Client: The target is the HTH-type transcriptional regulator MgrA from Cytophagales.

Target sequence: MSTLKILVNIRKIVRSLNLESKSIQKDFGLSMTQLLSLNHLLQCEHYQSTHRHLMELLSLNSSTVTGIINRLEKKSLVARLPKSGDKRITYVVLTAKGMKLLEDAPNVLHDRLAKKLGSLSEKEQREVNSSLEIIVSAMEIKEIEASPLLIAGEPLED

Starting minibinder: MSEFEKFLEAIKEEDLPEEQREVLKKFSNKDIKEFFEKYKNTFSNEEQLIAALVAYLARKLKQ

Predicted complex (target, then binder):
């Protein structure tokens, strides 16, 4: 039954992340793909990227990414730059409002959990991490690159 | 106060990161006014216009 307890604990973690993501969606009106797009822009040089880079990041087609950008623009979280130079390239920039939203919202779960984990002894932190590494290895996902940002998947609402 | 002068005040009041403030310092009000006059009616609001301005100037520095 210890295997079942481990699987239940994983389910609790996933459910908690989903609930926080739904709370963010309710409070800020953002999907996971929109949030990932904003975080990408925040990490880009001069807070700007291209439509194509967003397609690659999200593994989504052009029309879907255009819709994401349109929704973010309607909220004034991003802006499309005026065309210049190569007019086939669409540049998108994060606004100051978008930066403030990311400061207020996406770090809440991360900050809360990081503080709690930081209060553990170094021995306890190593034990937790070793256990998680066993789970990651068992799932054959060690090669997945991940940000330390704890964001659940996109809400399923249409 | 002219609409351009109001735009300059809006830039000062915007909560911009230091990196973007440094970009703005490298350009004259003439350069900013040129952008403003060309694109002031292109964006839905001032928030987007400011973001587009700074991004445009940052890219211009790379040229």
């Amino acid at each position: 039954m210890s295997t079942l307890k481990i699987l239940v604990n994983i389910r609790k973690i996933v459910r908690s992340l989903n609930l926080e993501s739904k709370s963010i969606q309710k409070d800020f009106g953002l999907s996971m793909t929109q949030l990932l797009s904003l975080n990408h822009l925040l990490q880009c040089e001069h807070y700007q990227s291209t439509h194509r880079h967003l397609m690659e990041l999200l593994s989504l087609n052009s029309s879907t990414v255009t819709g994401i950008i349109n929704r973010l623009e309607k909220k004034s979280l991003v802006a499309r730059l005026p065309k210049s130079g190569d007019k086939r390239i669409t540049y998108v920039v994060l606004t100051a409002k978008g930066m403030k939203l990311l400061e207020d919202a996406p770090n809440v779960l991360h900050d809360r959990l990081a503080k709690k984990l930081g209060s553990l002894s170094e021995k306890e932190q190593r034990e937790v991490n070793s256990s998680l590494e066993i789970i990651v290895s068992a799932m054959e996902i060690k090669e997945i690159e991940a940000s330390p940002l704890l964001i659940a998947g996109e809400p399923l609402e249409d | 106060m002219s609409e351009f002068e109001k735009f300059l005040e809006a830039i000062k009041e915007e909560d911009l990161p230091e990196e973007q403030r440094e970009v703005l310092k490298k350009f004259s009000n003439k350069d900013i006014k040129e952008f403003f006059e060309k694109y002031k009616n292109t964006f839905s609001n001032e928030e987007q216009l400011i973001a587009a301005l700074v991004a445009y100037l940052a890219r211009k520095l790379k040229q």

Consultant: All structures here are modeled, and every effect on binding is an estimate drawn from them that no experiment has checked.

Client: What does A51M do in the binder's fourth helix?

Consultant: Predicted affinity decreases sharply. The original alanine rests against target T95, whereas with methionine the binder has no reliable placement. The longer side chain probably lacks room there.

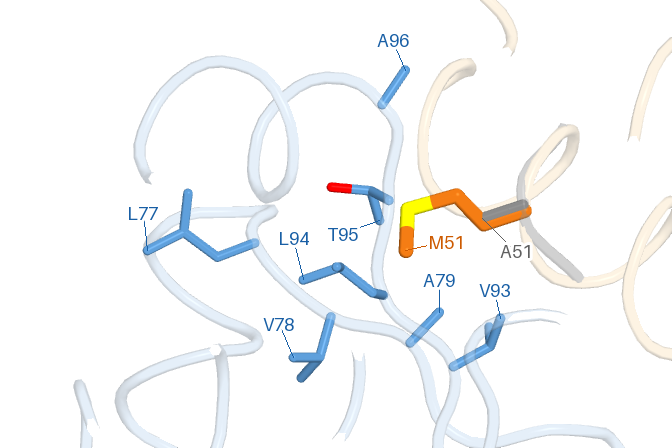
A51M overlaid on the starting pose, with the old side chain gray, the new one orange and target residues, including V93 through A96, blue. Only one of the repeated predictions is pictured each time, with dashes for its possible hydrogen bonds; a bond that most other predictions lack is treated as absent in the text.

Client: How about a branched side chain, A51I?

Consultant: This candidate also comes out far behind in the prediction. Alanine's contact with target T95 gives way to an uncertain binding position. Isoleucine branches right beside the backbone, which may hold the helix off the surface.

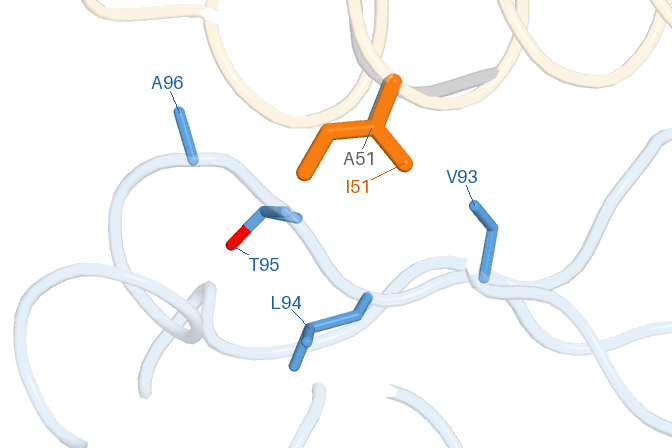
A51I overlaid on the starting pose, beside target V93, L94, T95 and A96.

Client: And the smaller, polar A51S?

Consultant: It is predicted to weaken binding greatly. Serine touches target T95 just as alanine does, so the contacts don't explain the loss. One possibility is that its hydroxyl is shielded from water without gaining a hydrogen-bond partner.

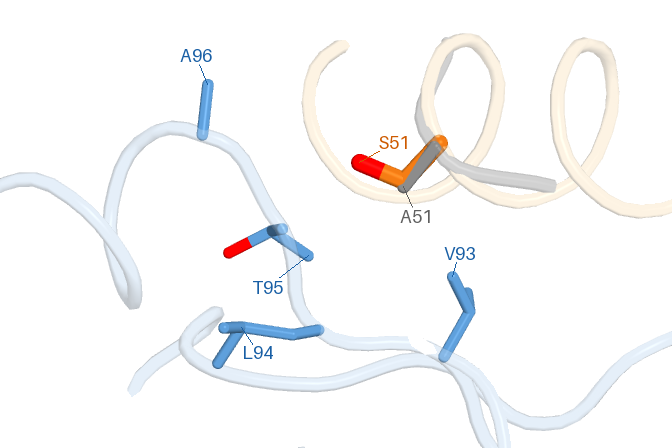
A51S with target V93, L94, T95 and A96.

Client: What happens with A51H?

Consultant: The binder is much less likely to bind, by the model. With a ring replacing the methyl group against target T95, no dependable arrangement emerges, perhaps because of crowding. The starting design remains the reference, the best so far against which each candidate is compared.

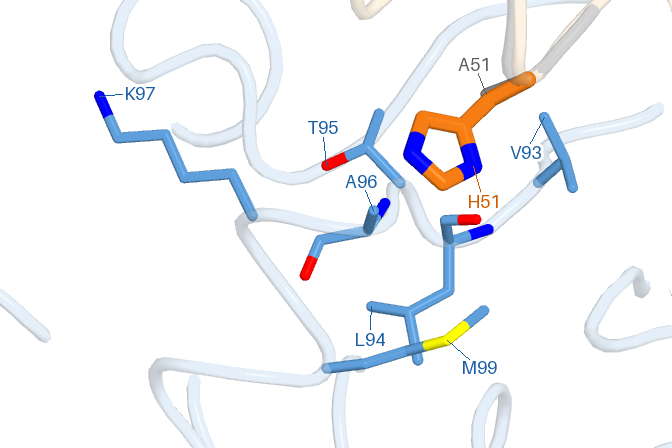
A51H overlaid on the starting pose, near target V93 through K97 and M99.

Client: What about N45R, in the loop before that helix?

Consultant: The mutation is predicted to impair binding severely. Arginine keeps asparagine's hydrogen bond to target S76, and both it and binder Q48 now lean on that serine. However, it brings a positive charge close to target K97, while binder E47 loses its contact with target T95 and its hydrogen bonds to the backbone of A96 and K97. Repulsion and the disturbance nearby may both contribute.

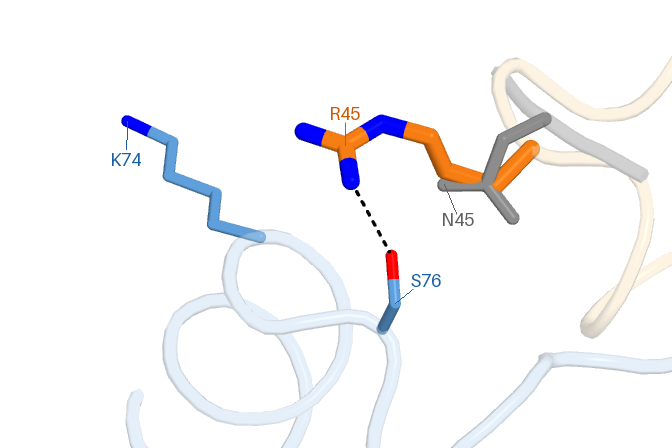
N45R beside target K74 and S76.

Client: How does E47D fare, early in the fourth helix?

Consultant: Predicted affinity increases, and E47D enters the reference. Glutamate lies against target T95 and K97 and hydrogen-bonds to the backbone of A96 and K97, while aspartate only grazes T95 and K97. Meanwhile, binder Q48 gains contact with target S76. The contacts alone don't account for the gain, though a shorter side chain with the same charge may let this end of the helix settle more comfortably.

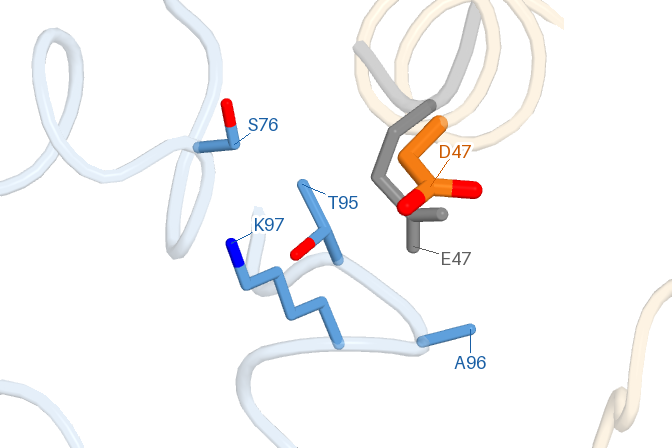
E47D with target S76, T95, A96 and K97.

Client: With D47 in place, what does A51V do?

Consultant: It falls far behind the reference in the prediction. Alanine sits against target T95, but the valine candidate finds no trustworthy fit. Even two added methyl groups seem too much, and valine also suits helices less well.

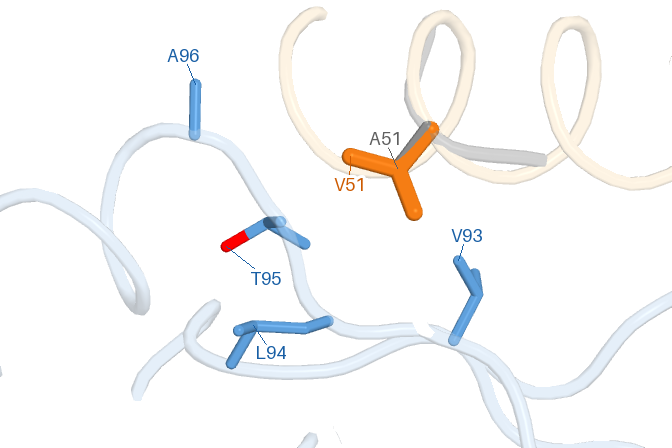
A51V overlaid on the reference pose, beside target V93 through A96.

Client: What comes of F43L, in the binder loop between the third and fourth helices?

Consultant: It is predicted to weaken binding. Phenylalanine lies against target A79 and P82, whereas leucine merely brushes A79 and R80. Farther away, binder E19 trades its hydrogen bond to target H46 for contact with target Y47. Leucine is still hydrophobic, but it apparently cannot cover this patch as a flat ring does.

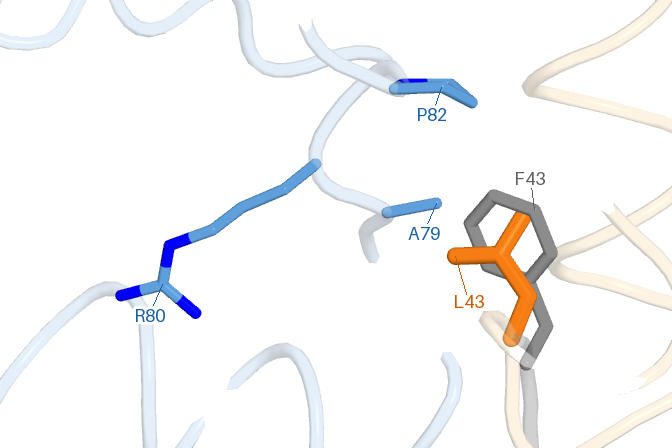
F43L near target A79, R80 and P82.

Client: Back in the fourth helix, what does A55E do?

Consultant: Predicted affinity decreases drastically. Alanine nestles against target L81 and V93, and its backbone hydrogen-bonds to target Q48, but with glutamate the model cannot place the binder with any certainty. A longer, negatively charged side chain is probably hard to accommodate against those two hydrophobic residues.

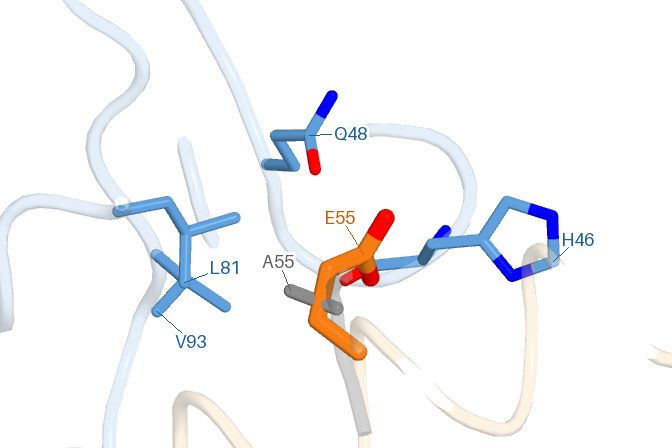
A55E with target H46, Q48, L81 and V93.

Client: And R59L, toward the end of the fourth helix?

Consultant: Predicted affinity is essentially unchanged, so the reference keeps arginine. Leucine preserves the contacts with target Q48 and Y91 and adds L81. Binder E19 also gains a hydrogen bond to the backbone of target H46, and binder F35 reaches target P82, without a net benefit. This suggests that arginine's hydrocarbon stretch matters more here than its charge.

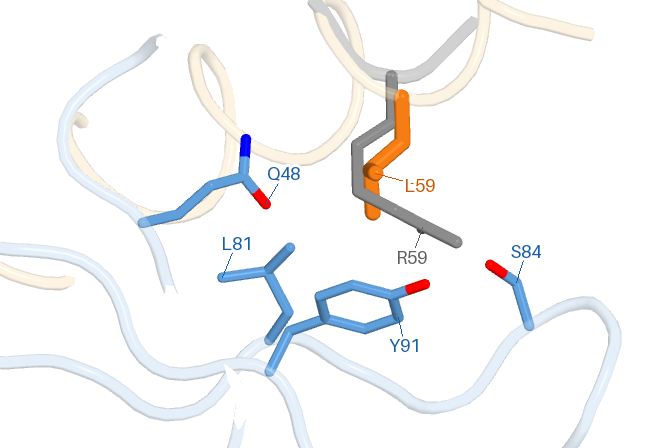
R59L among target Q48, L81, S84 and Y91.

Client: What is the effect of F43Y?

Consultant: It is predicted to improve binding, and it joins E47D in the reference. Tyrosine keeps the ring against target A79 and adds a hydrogen bond to the backbone of target R80. Its close contact with target P82 fades, but binder F35 now meets that proline, and binder R59 gains a hydrogen bond to target Y91. The hydroxyl plausibly anchors the ring by pairing with an available backbone group on the target's strand.

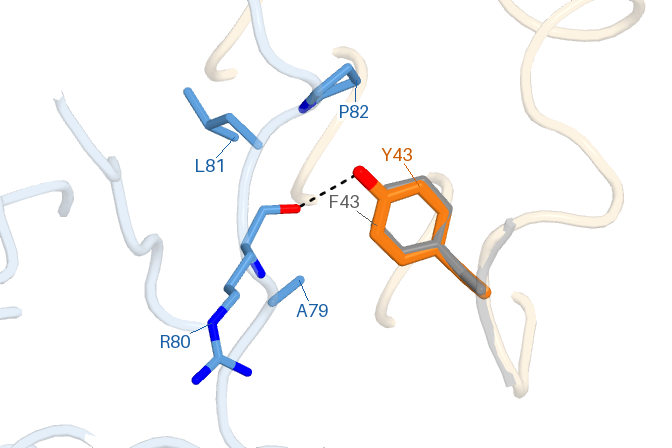
F43Y beside target A79, R80, L81 and P82.

Client: How does A51V behave alongside Y43?

Consultant: Predicted affinity again decreases steeply. As before, replacing the alanine against target T95 leaves the binder's position unresolved. The tyrosine's added hydrogen bond apparently cannot compensate for a poor fit here.

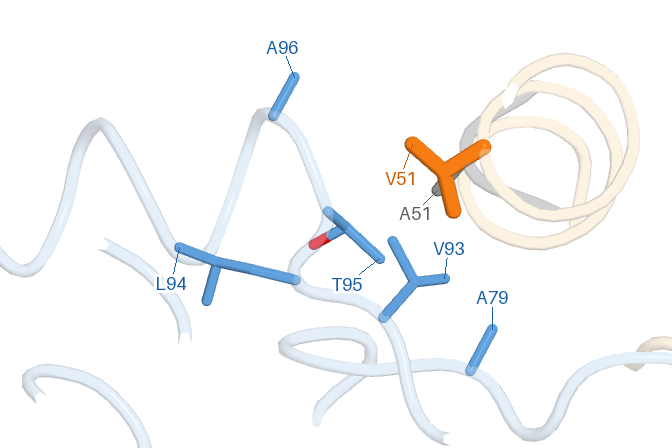
A51V with target A79 and V93 through A96.

Client: What if the tyrosine becomes arginine, Y43R?

Consultant: That candidate is far less likely to bind, by the model. Both the packing against target A79 and the hydrogen bond to target R80 disappear, and arginine finds no lasting partner. A flexible, charged chain seems a poor substitute for a ring on this patch.

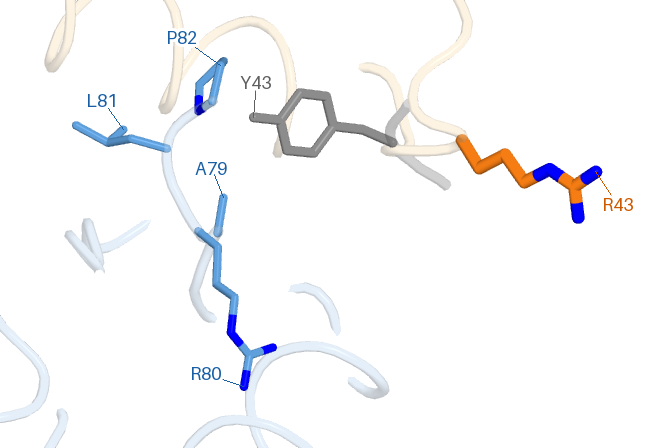
Y43R beside target A79, R80, L81 and P82.

Client: What does A52D do in the fourth helix?

Consultant: It is predicted to impair binding greatly. Alanine only skims target L81 and V93. Aspartate instead touches target A96 and hydrogen-bonds to its backbone, with the binder in a different pose. A charge is probably unwelcome beside those hydrophobic residues, and the new bond belongs to a rearranged interface.

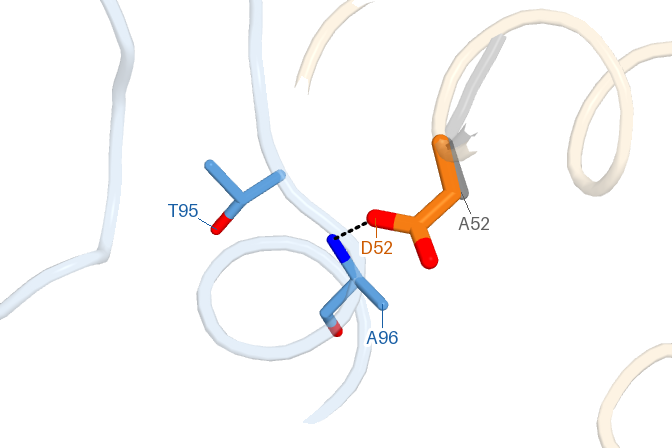
A52D near target T95 and A96, with the reference binder overlaid on the candidate's pose.

Client: And V23S, in the binder's second helix?

Consultant: It comes out behind in the prediction. Valine lightly touches target H46, while serine makes no consistent contact. Binder E19 also shifts its hydrogen bond from target H46 to Y47 and rests against that ring. Valine may help position this edge of the interface despite making little contact itself.

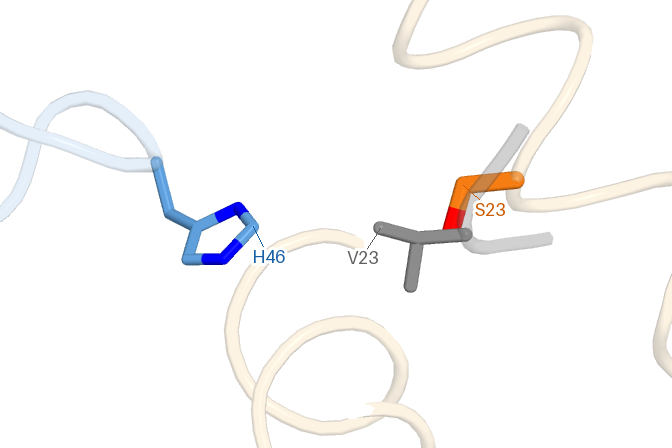
V23S next to target H46.

Client: What about removing a side chain with A55G?

Consultant: This mutation is predicted to strengthen binding, and the reference now carries it with F43Y and E47D. Glycine gives up alanine's packing against target L81 and V93 but retains the backbone hydrogen bond to target Q48. Binder Y56 now reaches target P82, and binder R59 reaches target L81. Glycine usually costs helix stability, but losing the methyl group may let its neighbors approach the target more closely.

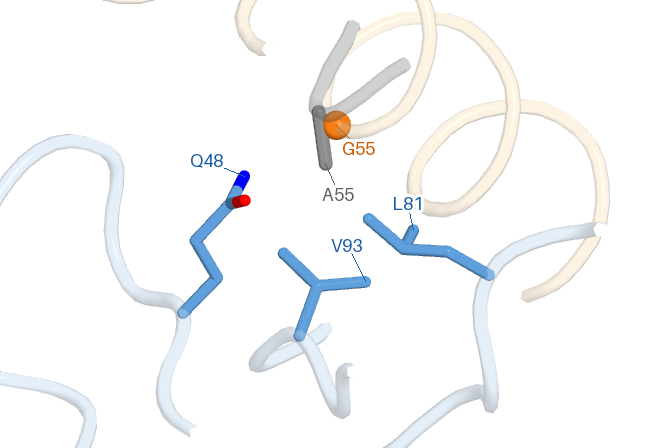
A55G with target Q48, L81 and V93.

Client: How does A52W turn out?

Consultant: Predicted affinity decreases by a wide margin. In the reference, this alanine just brushes target R80, L81, P82 and V93, and with tryptophan no convincing complex forms. Those light contacts probably mark a confined space with no room for a large ring.

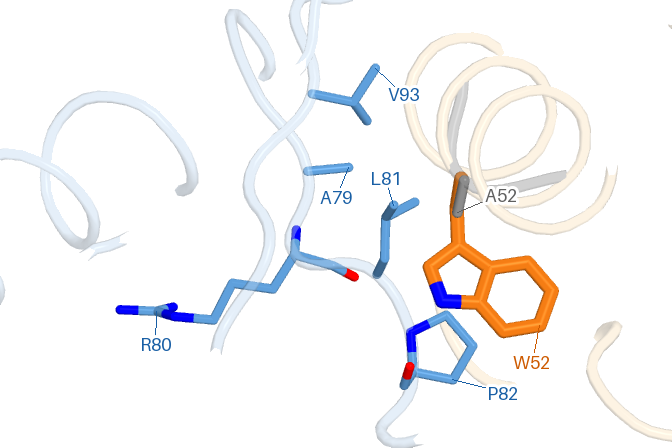
A52W among target A79 through P82 and V93.

Client: What does R59M change?

Consultant: The prediction is about level with the reference, so arginine stays. Methionine still lies against target L81 and Y91, but loses the contact with target Q48 and the hydrogen bond to Y91. As with leucine, nonpolar packing seems sufficient here.

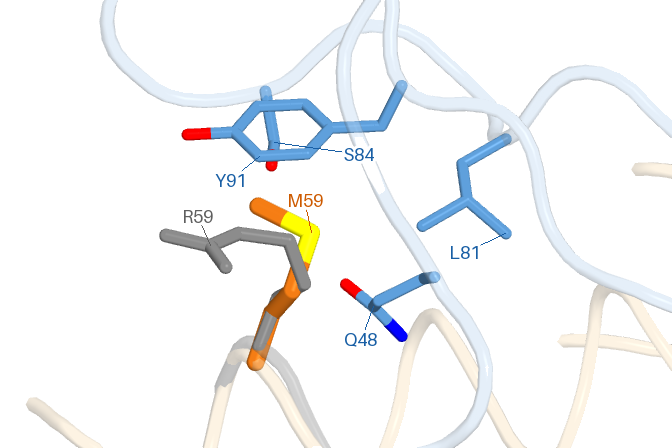
R59M beside target Q48, L81, S84 and Y91.

Client: Which design is best overall?

Consultant: F43Y+E47D+A55G comes out far ahead of the starting design in the prediction, and its interface is modeled with confidence.

Final sequence: MSEFEKFLEAIKEEDLPEEQREVLKKFSNKDIKEFFEKYKNTYSNEDQLIAALVGYLARKLKQ

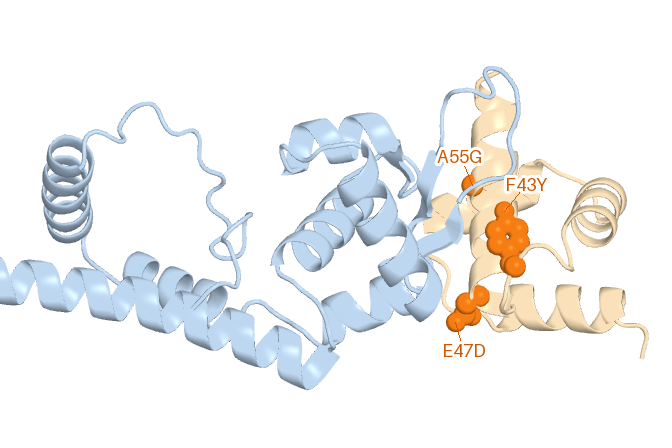
The final complex, with the target pale blue, the binder pale orange and the changes F43Y+E47D+A55G marked as orange spheres.

Client: So what does this target want from a binder?

Consultant: The predictions favor a fourth helix with very small residues facing the target: alanine at binder position 51 against target T95, alanine at 52 near target L81 and V93, and glycine at 55, whose backbone bonds to target Q48. At binder position 43 they favor an aromatic ring, preferably tyrosine, which covers target A79 and bonds to the R80 backbone. Aspartate is preferred to glutamate at 47, asparagine to arginine at 45 and valine to serine at 23, while 59 accepts arginine, leucine or methionine against target Y91.

Around these, binder F35, Y39 and Y56 gather on target P82, binder P17, E19 and Q20 meet the target's H46 and Y47 loop, binder Q48 bonds to the backbone of target E73 and V78, and binder K62 pairs with target E45, though no candidate varies these positions. The predictions argue against added bulk or polarity at binder position 51, a large ring at 52, negative charge at 52 or 55, and arginine at 43 or 45.